Q: What is the target, and where is its binding site?

A: It is a DUF2642 domain-containing protein from Bacillaceae. The site combines a largely hydrophobic helical surface with an exposed strand edge.

Q: The target sequence is: MYYSYEDVYGYFRDGYELSGEIVALVNPYVVQTLQSIVGRRITVETIRGSVSGTLRSVKPDHITLEEKEILTFVRMQQIVWFTPEK

The starting design, a 93-residue minibinder with three helices, is: SNEPPLPQEELKALIRENAEIVEELLRAAEETEDPARRRRLIEMMLSIVQYVNAGVVALFDIGGEEPDEEAEELYRRFLRVARRYRRLARRYQ

Where do the answers come from?

A: All structures and effects on binding are computed by a predictive model, not measured. Each variant is compared with the baseline, the best design so far.

Q: What does Glu24Ala+Ser47Arg+Asp61Ala do to the binder?

A: Glu24 and Ser47 have no steady partners, while Asp61 meets target Arg40 and Pro84. Predicted binding is reduced. Ala61 keeps those contacts, and Arg47 reaches target Val23 and Val26, a greasy patch that may suit a charge poorly.

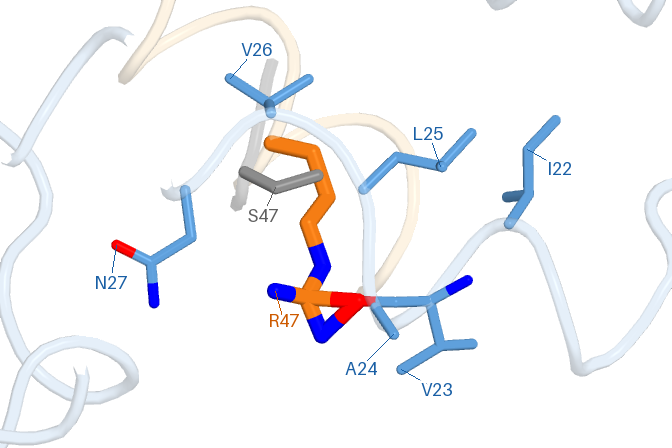
Ser47Arg beside target Val23 and Val26, with the old side chain gray, the new one orange and target residues blue. Only one of the repeated predictions is pictured each time, with dashes for its possible hydrogen bonds; the text follows the consensus of the predictions, so the two can differ.

Q: And Glu17Ile+Tyr85Arg?

A: Glu17 lacks a steady contact; Tyr85, in helix 3, rests on target Val80. Predicted affinity decreases sharply, and no reliable complex emerges. Losing the aromatic cover over Val80 is one possible cause.

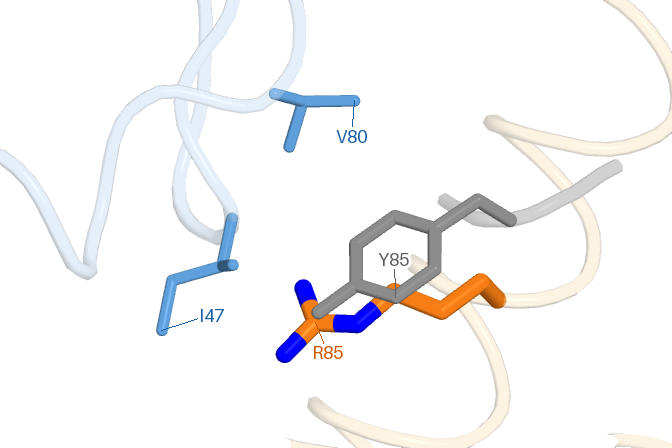
Tyr85Arg near target Ile47 and Val80.

Q: What about Leu41Val+Tyr51Arg?

A: These helix 2 residues touch target Phe12 and Tyr29, respectively. The pair is computed to be strongly unfavorable. The binder cannot be placed with confidence, perhaps because both target rings lose hydrophobic partners.

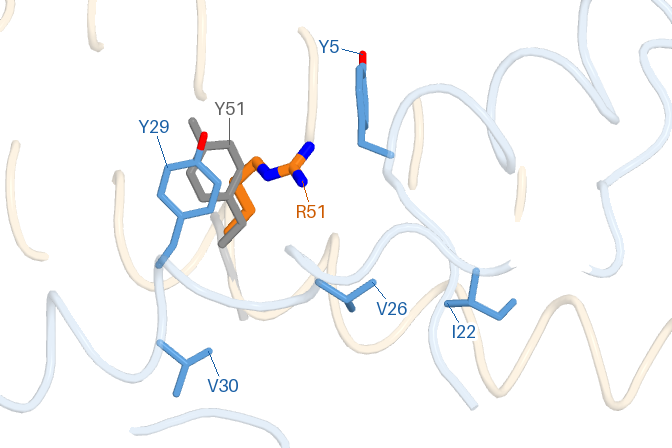
Tyr51Arg near target Val26 and Tyr29.

Q: How does Ser47Ala fare?

A: Ser47, in helix 2, has no lasting contact. Predicted binding is improved, making this the baseline. Ala47 nestles against target Val23, which probably prefers a methyl group to a hydroxyl that must shed water.

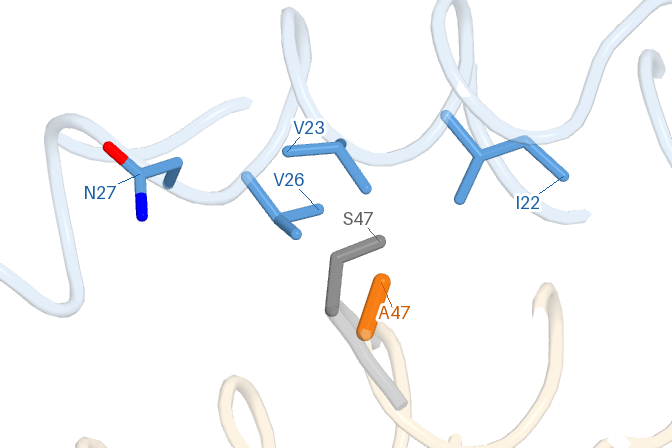
Ser47Ala near target Ile22, Val23 and Val26.

Q: And Asn53Trp?

A: Asn53, in helix 2, lies against target Trp81 and Phe82 and hydrogen-bonds to the Phe82 backbone. Predicted affinity decreases greatly, leaving no trustworthy pose. A bulky indole probably cannot reproduce the amide's fit at the strand edge.

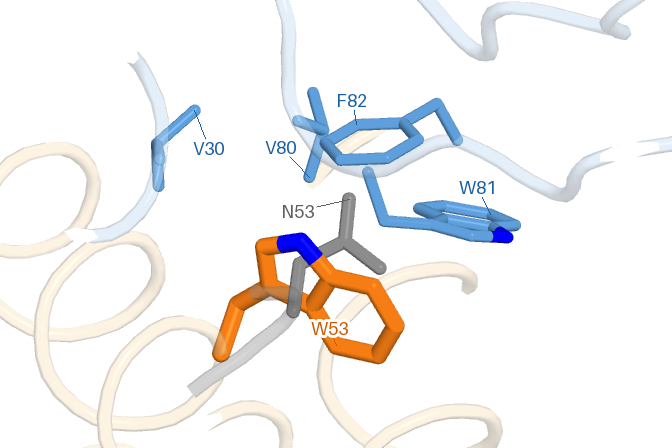
Asn53Trp near target Trp81 and Phe82.

Q: What happens with Glu43Asp+Arg86Leu?

A: Glu43 grazes target Ser19. Arg86 forms a salt bridge with target Glu45 and touches Ile47, Val80 and Trp81. Predicted binding is greatly reduced, and the placement is uncertain. Leucine cannot form that bridge, which may contribute.

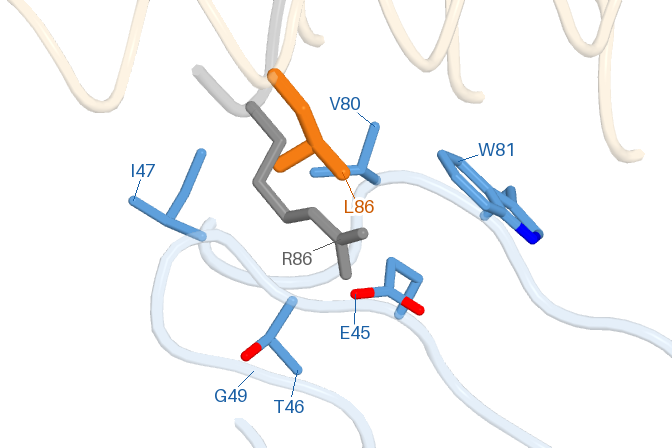
Arg86Leu near target Glu45, Ile47 and Trp81.

Q: And Met44Lys+Gly55Gln+Asp61Val?

A: On the target, Met44 touches Phe12, Tyr16 and Ile22, Gly55 skims Tyr29, and Asp61 meets Arg40 and Pro84. Predicted binding is essentially unchanged, so the baseline stays. Lys44 finds no steady partner and Val61 keeps only Pro84, suggesting the lost contacts are dispensable or offset.

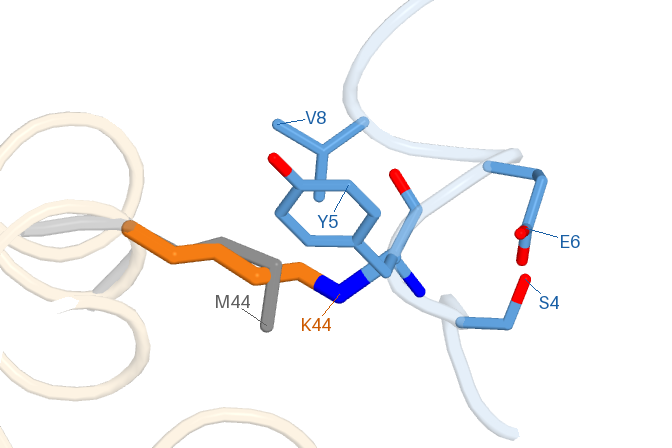
Met44Lys near target Tyr5 and Val8, with the old binder laid onto the new pose.

Q: What about Asn18Ile+Ile21Val, in helix 1?

A: Asn18 brushes target Tyr5 and Val8; Ile21 contacts target Tyr5, Tyr9 and Phe12. Predicted affinity increases, and both swaps are kept. Ile18 now meets Phe12 while Val21 has no steady contact, so a nonpolar residue at 18 may cover that ring better.

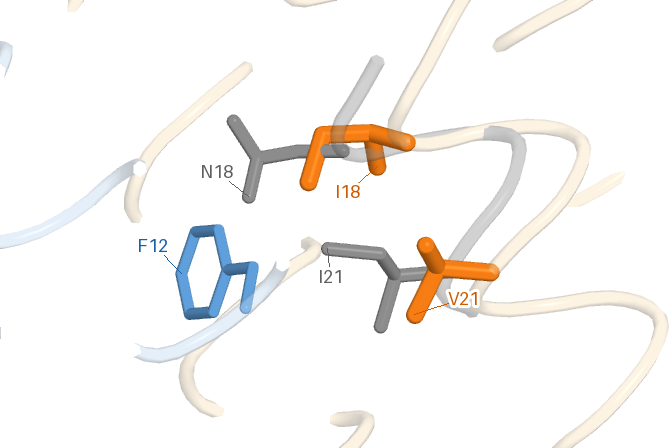
Asn18Ile+Ile21Val near target Phe12, with the old binder laid onto the new pose.

Q: And Ala54Ile?

A: Ala54, in helix 2, sits among target Tyr29, Val30 and Thr33. The swap is computed to be highly unfavorable, with no dependable pose. The space is probably too tight for a branched side chain.

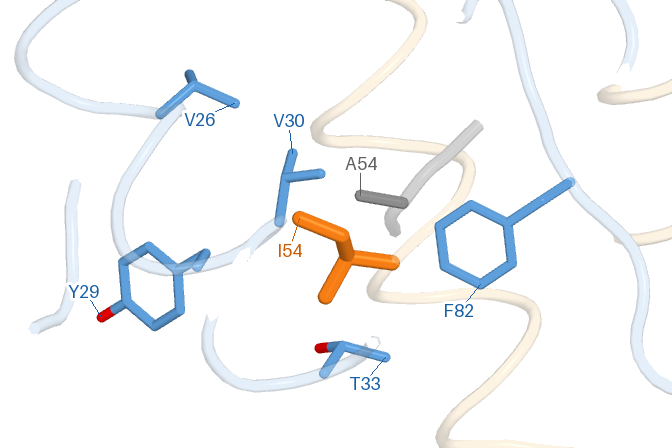
Ala54Ile near target Tyr29, Val30 and Thr33.

Q: How about Asn2Leu+Met44Lys+Leu79Lys?

A: On the target, Asn2 grazes Gln32, Met44 touches Tyr16 and Ile22, and Leu79 touches Trp81. Predicted binding is improved, and all three join the baseline. Leu2 settles against Gln32. Lys44 adds target Phe12 and a hydrogen bond to the Asp14 backbone, while Lys79 adds a salt bridge to target Glu45. Lysine offers both a greasy stem and a charged tip, which may help, but no swap is isolated.

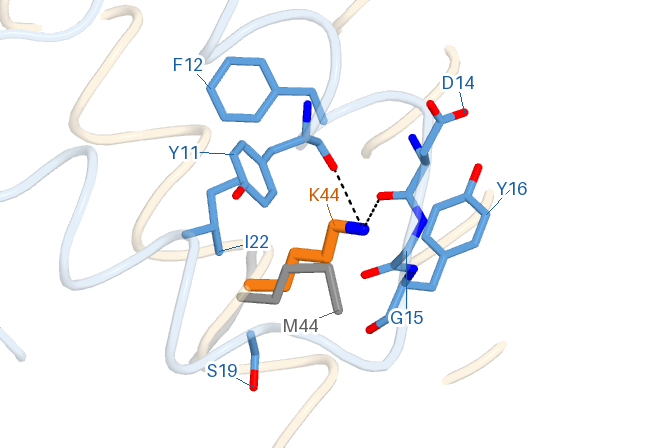
Met44Lys near target Phe12, Asp14, Tyr16 and Ile22.

Q: What does Asn53Val do?

A: Asn53 touches target Trp81 and Phe82 and bonds to the latter's backbone. Predicted affinity decreases steeply. Valine still meets both residues but cannot make the hydrogen bond, which points to that bond as important.

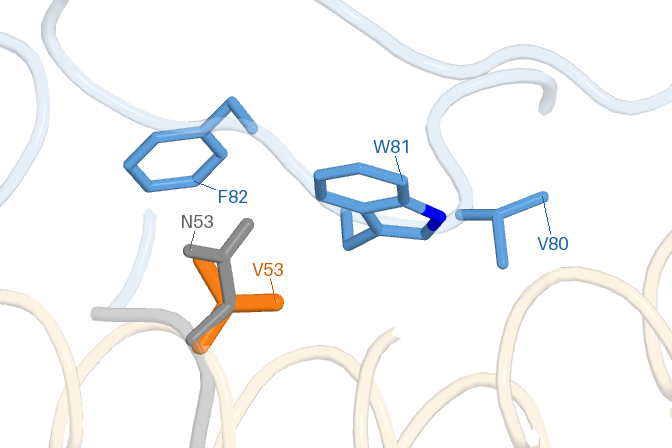
Asn53Val near target Trp81 and Phe82.

Q: And Ala13Glu+Val21Ile?

A: Ala13 has no steady partner, and Val21 only skims target Phe12. Predicted binding is about the same, so neither is kept. Ile21 reaches target Tyr9 and Arg13, apparently to little benefit.

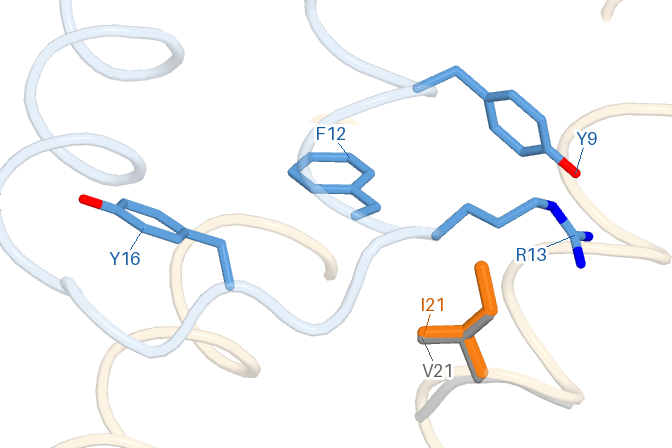
Val21Ile near target Tyr9, Phe12 and Arg13.

Q: What about Leu41Trp+Gln50Phe?

A: Leu41 has no stable contact in this baseline; Gln50, in helix 2, hydrogen-bonds to the backbone of target Met76 and Ile79. Predicted binding is severely reduced. Trp41 finds no partner, and Phe50 contacts target Val30, Met76, Ile79 and Phe82. That packing probably cannot repay the lost hydrogen bonds.

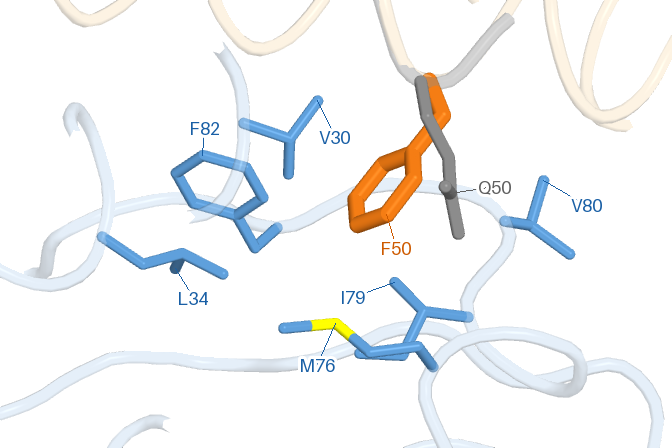
Gln50Phe near target Val30, Met76, Ile79 and Phe82.

Q: And Leu25Tyr+Gln50Tyr?

A: Leu25 has no steady partner here, while Gln50 makes those same backbone bonds. This variant is computed to be very unfavorable and yields no convincing complex. A ring at 50 is again the suspect, though it is never tried alone.

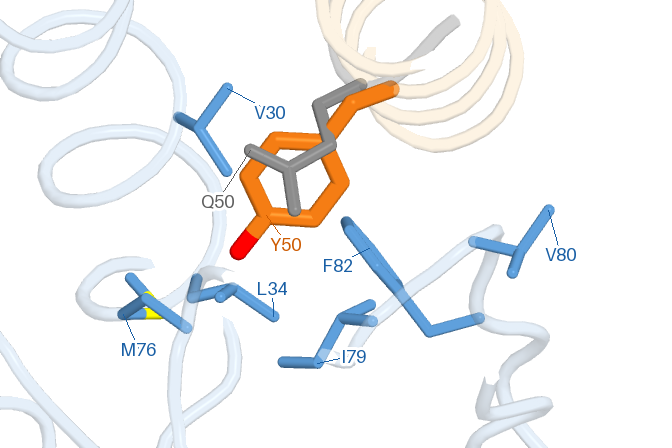
Gln50Tyr near target Met76 and Ile79.

Q: How does Ala13Glu+Val21Ile+Glu43Arg fare?

A: Ala13 is unengaged, Val21 skims target Phe12, and Glu43 grazes target Ser19 and Val23. Predicted affinity holds level, and the baseline stands. Ile21 meets target Tyr9 and Arg13, while Arg43 stays at the fringe, where charge seems to matter little.

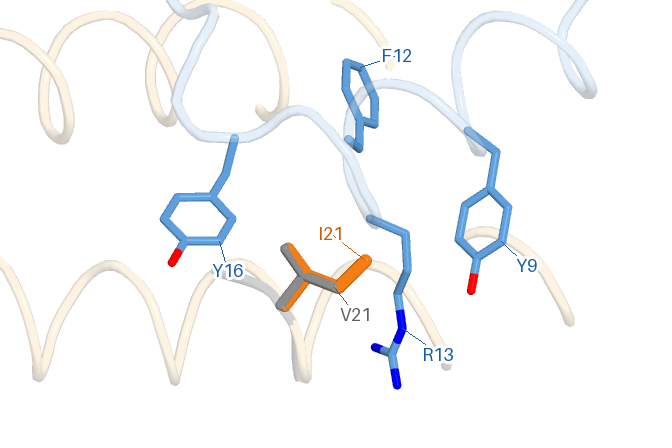
Val21Ile near target Tyr9 and Arg13.

Q: And Ala13Glu+Glu43Arg+Gly55Gln?

A: Ala13 and Glu43 start as before, and Gly55 lightly touches target Tyr29. Predicted binding is effectively unchanged, so nothing carries forward. Gln55 leans on Tyr29, but Glu13 and Arg43 make only glancing contacts, probably too marginal to count.

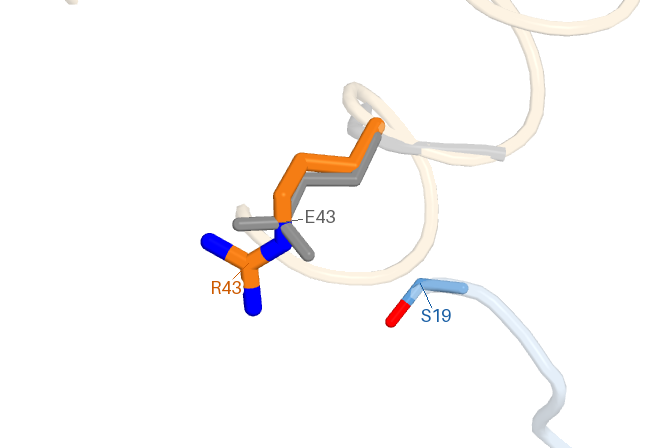
Glu43Arg near target Ser19.

Q: What about Ala13Glu+Val21Ile+Gly55Gln?

A: Ala13 is free, while Val21 and Gly55 brush target Phe12 and Tyr29. The set is computed to be roughly neutral and is not kept. Ile21 contacts target Phe12 and Arg13, but Gln55 has no steady partner, suggesting its Tyr29 contact is loose.

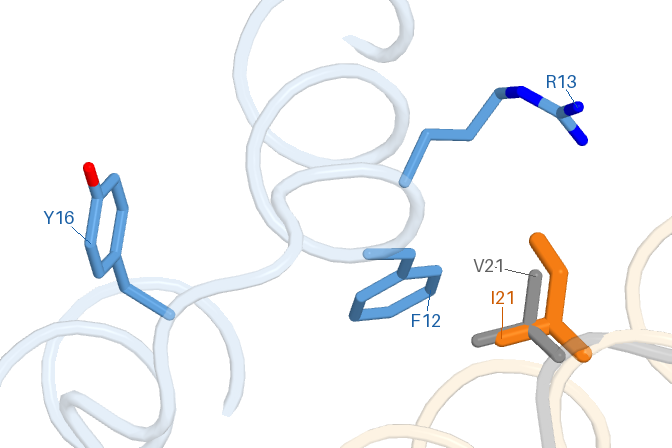
Val21Ile near target Phe12 and Arg13.

Q: And Glu43Arg+Gly55Gln+Arg83Gln?

A: Glu43 and Gly55 make their faint contacts, and Arg83, in helix 3, has no steady one. Predicted binding is about unchanged, leaving the baseline in place. Arg43 meets target Ser19, Gln55 meets target Tyr29, and Gln83 hydrogen-bonds to target Glu45. These contacts do not explain the lack of gain.

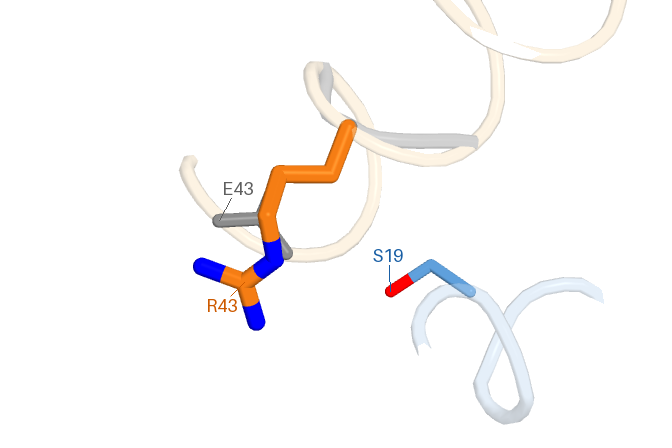
Glu43Arg beside target Ser19.

Q: Which design is best overall?

A: The one carrying Asn2Leu+Asn18Ile+Ile21Val+Met44Lys+Ser47Ala+Leu79Lys. Its predicted binding is greatly improved over the start, and its interface is modelled with confidence.

Its sequence is: SLEPPLPQEELKALIREIAEVVEELLRAAEETEDPARRRRLIEKMLAIVQYVNAGVVALFDIGGEEPDEEAEELYRRFKRVARRYRRLARRYQ

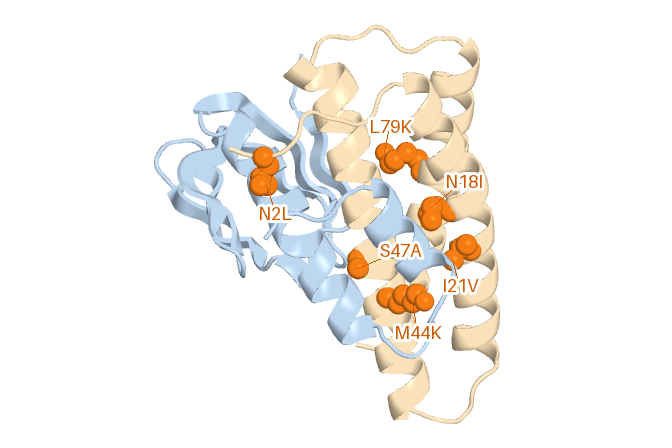
The final complex, with the target pale blue, the binder pale orange and side chains that differ from the start as orange spheres.

Q: What does this target want from a binder?

A: The predictions favor an interface built on helix 2, with the amides of Gln50 and Asn53 bonding to the target backbone. They favor alanine at 47 and 54, against the target's hydrophobic helices, and probably an aromatic residue at 51, beside target Tyr29.

Around that core, the favored design covers target Phe12 with Ile18 and Lys44, target Val80 with Tyr85 and Arg86, and target Trp81 with Lys79, which also pairs with target Glu45. Support for these positions comes only from combined swaps.

The predictions argue against bulk at 54 and against trading either amide for a hydrophobic side chain, even one that adds contacts. Less certainly, they disfavor arginine at 47, 51 or 85 and leucine at 86. Ala13Glu, Val21Ile, Glu43Arg, Gly55Gln and Arg83Gln make little predicted difference in the combinations tried.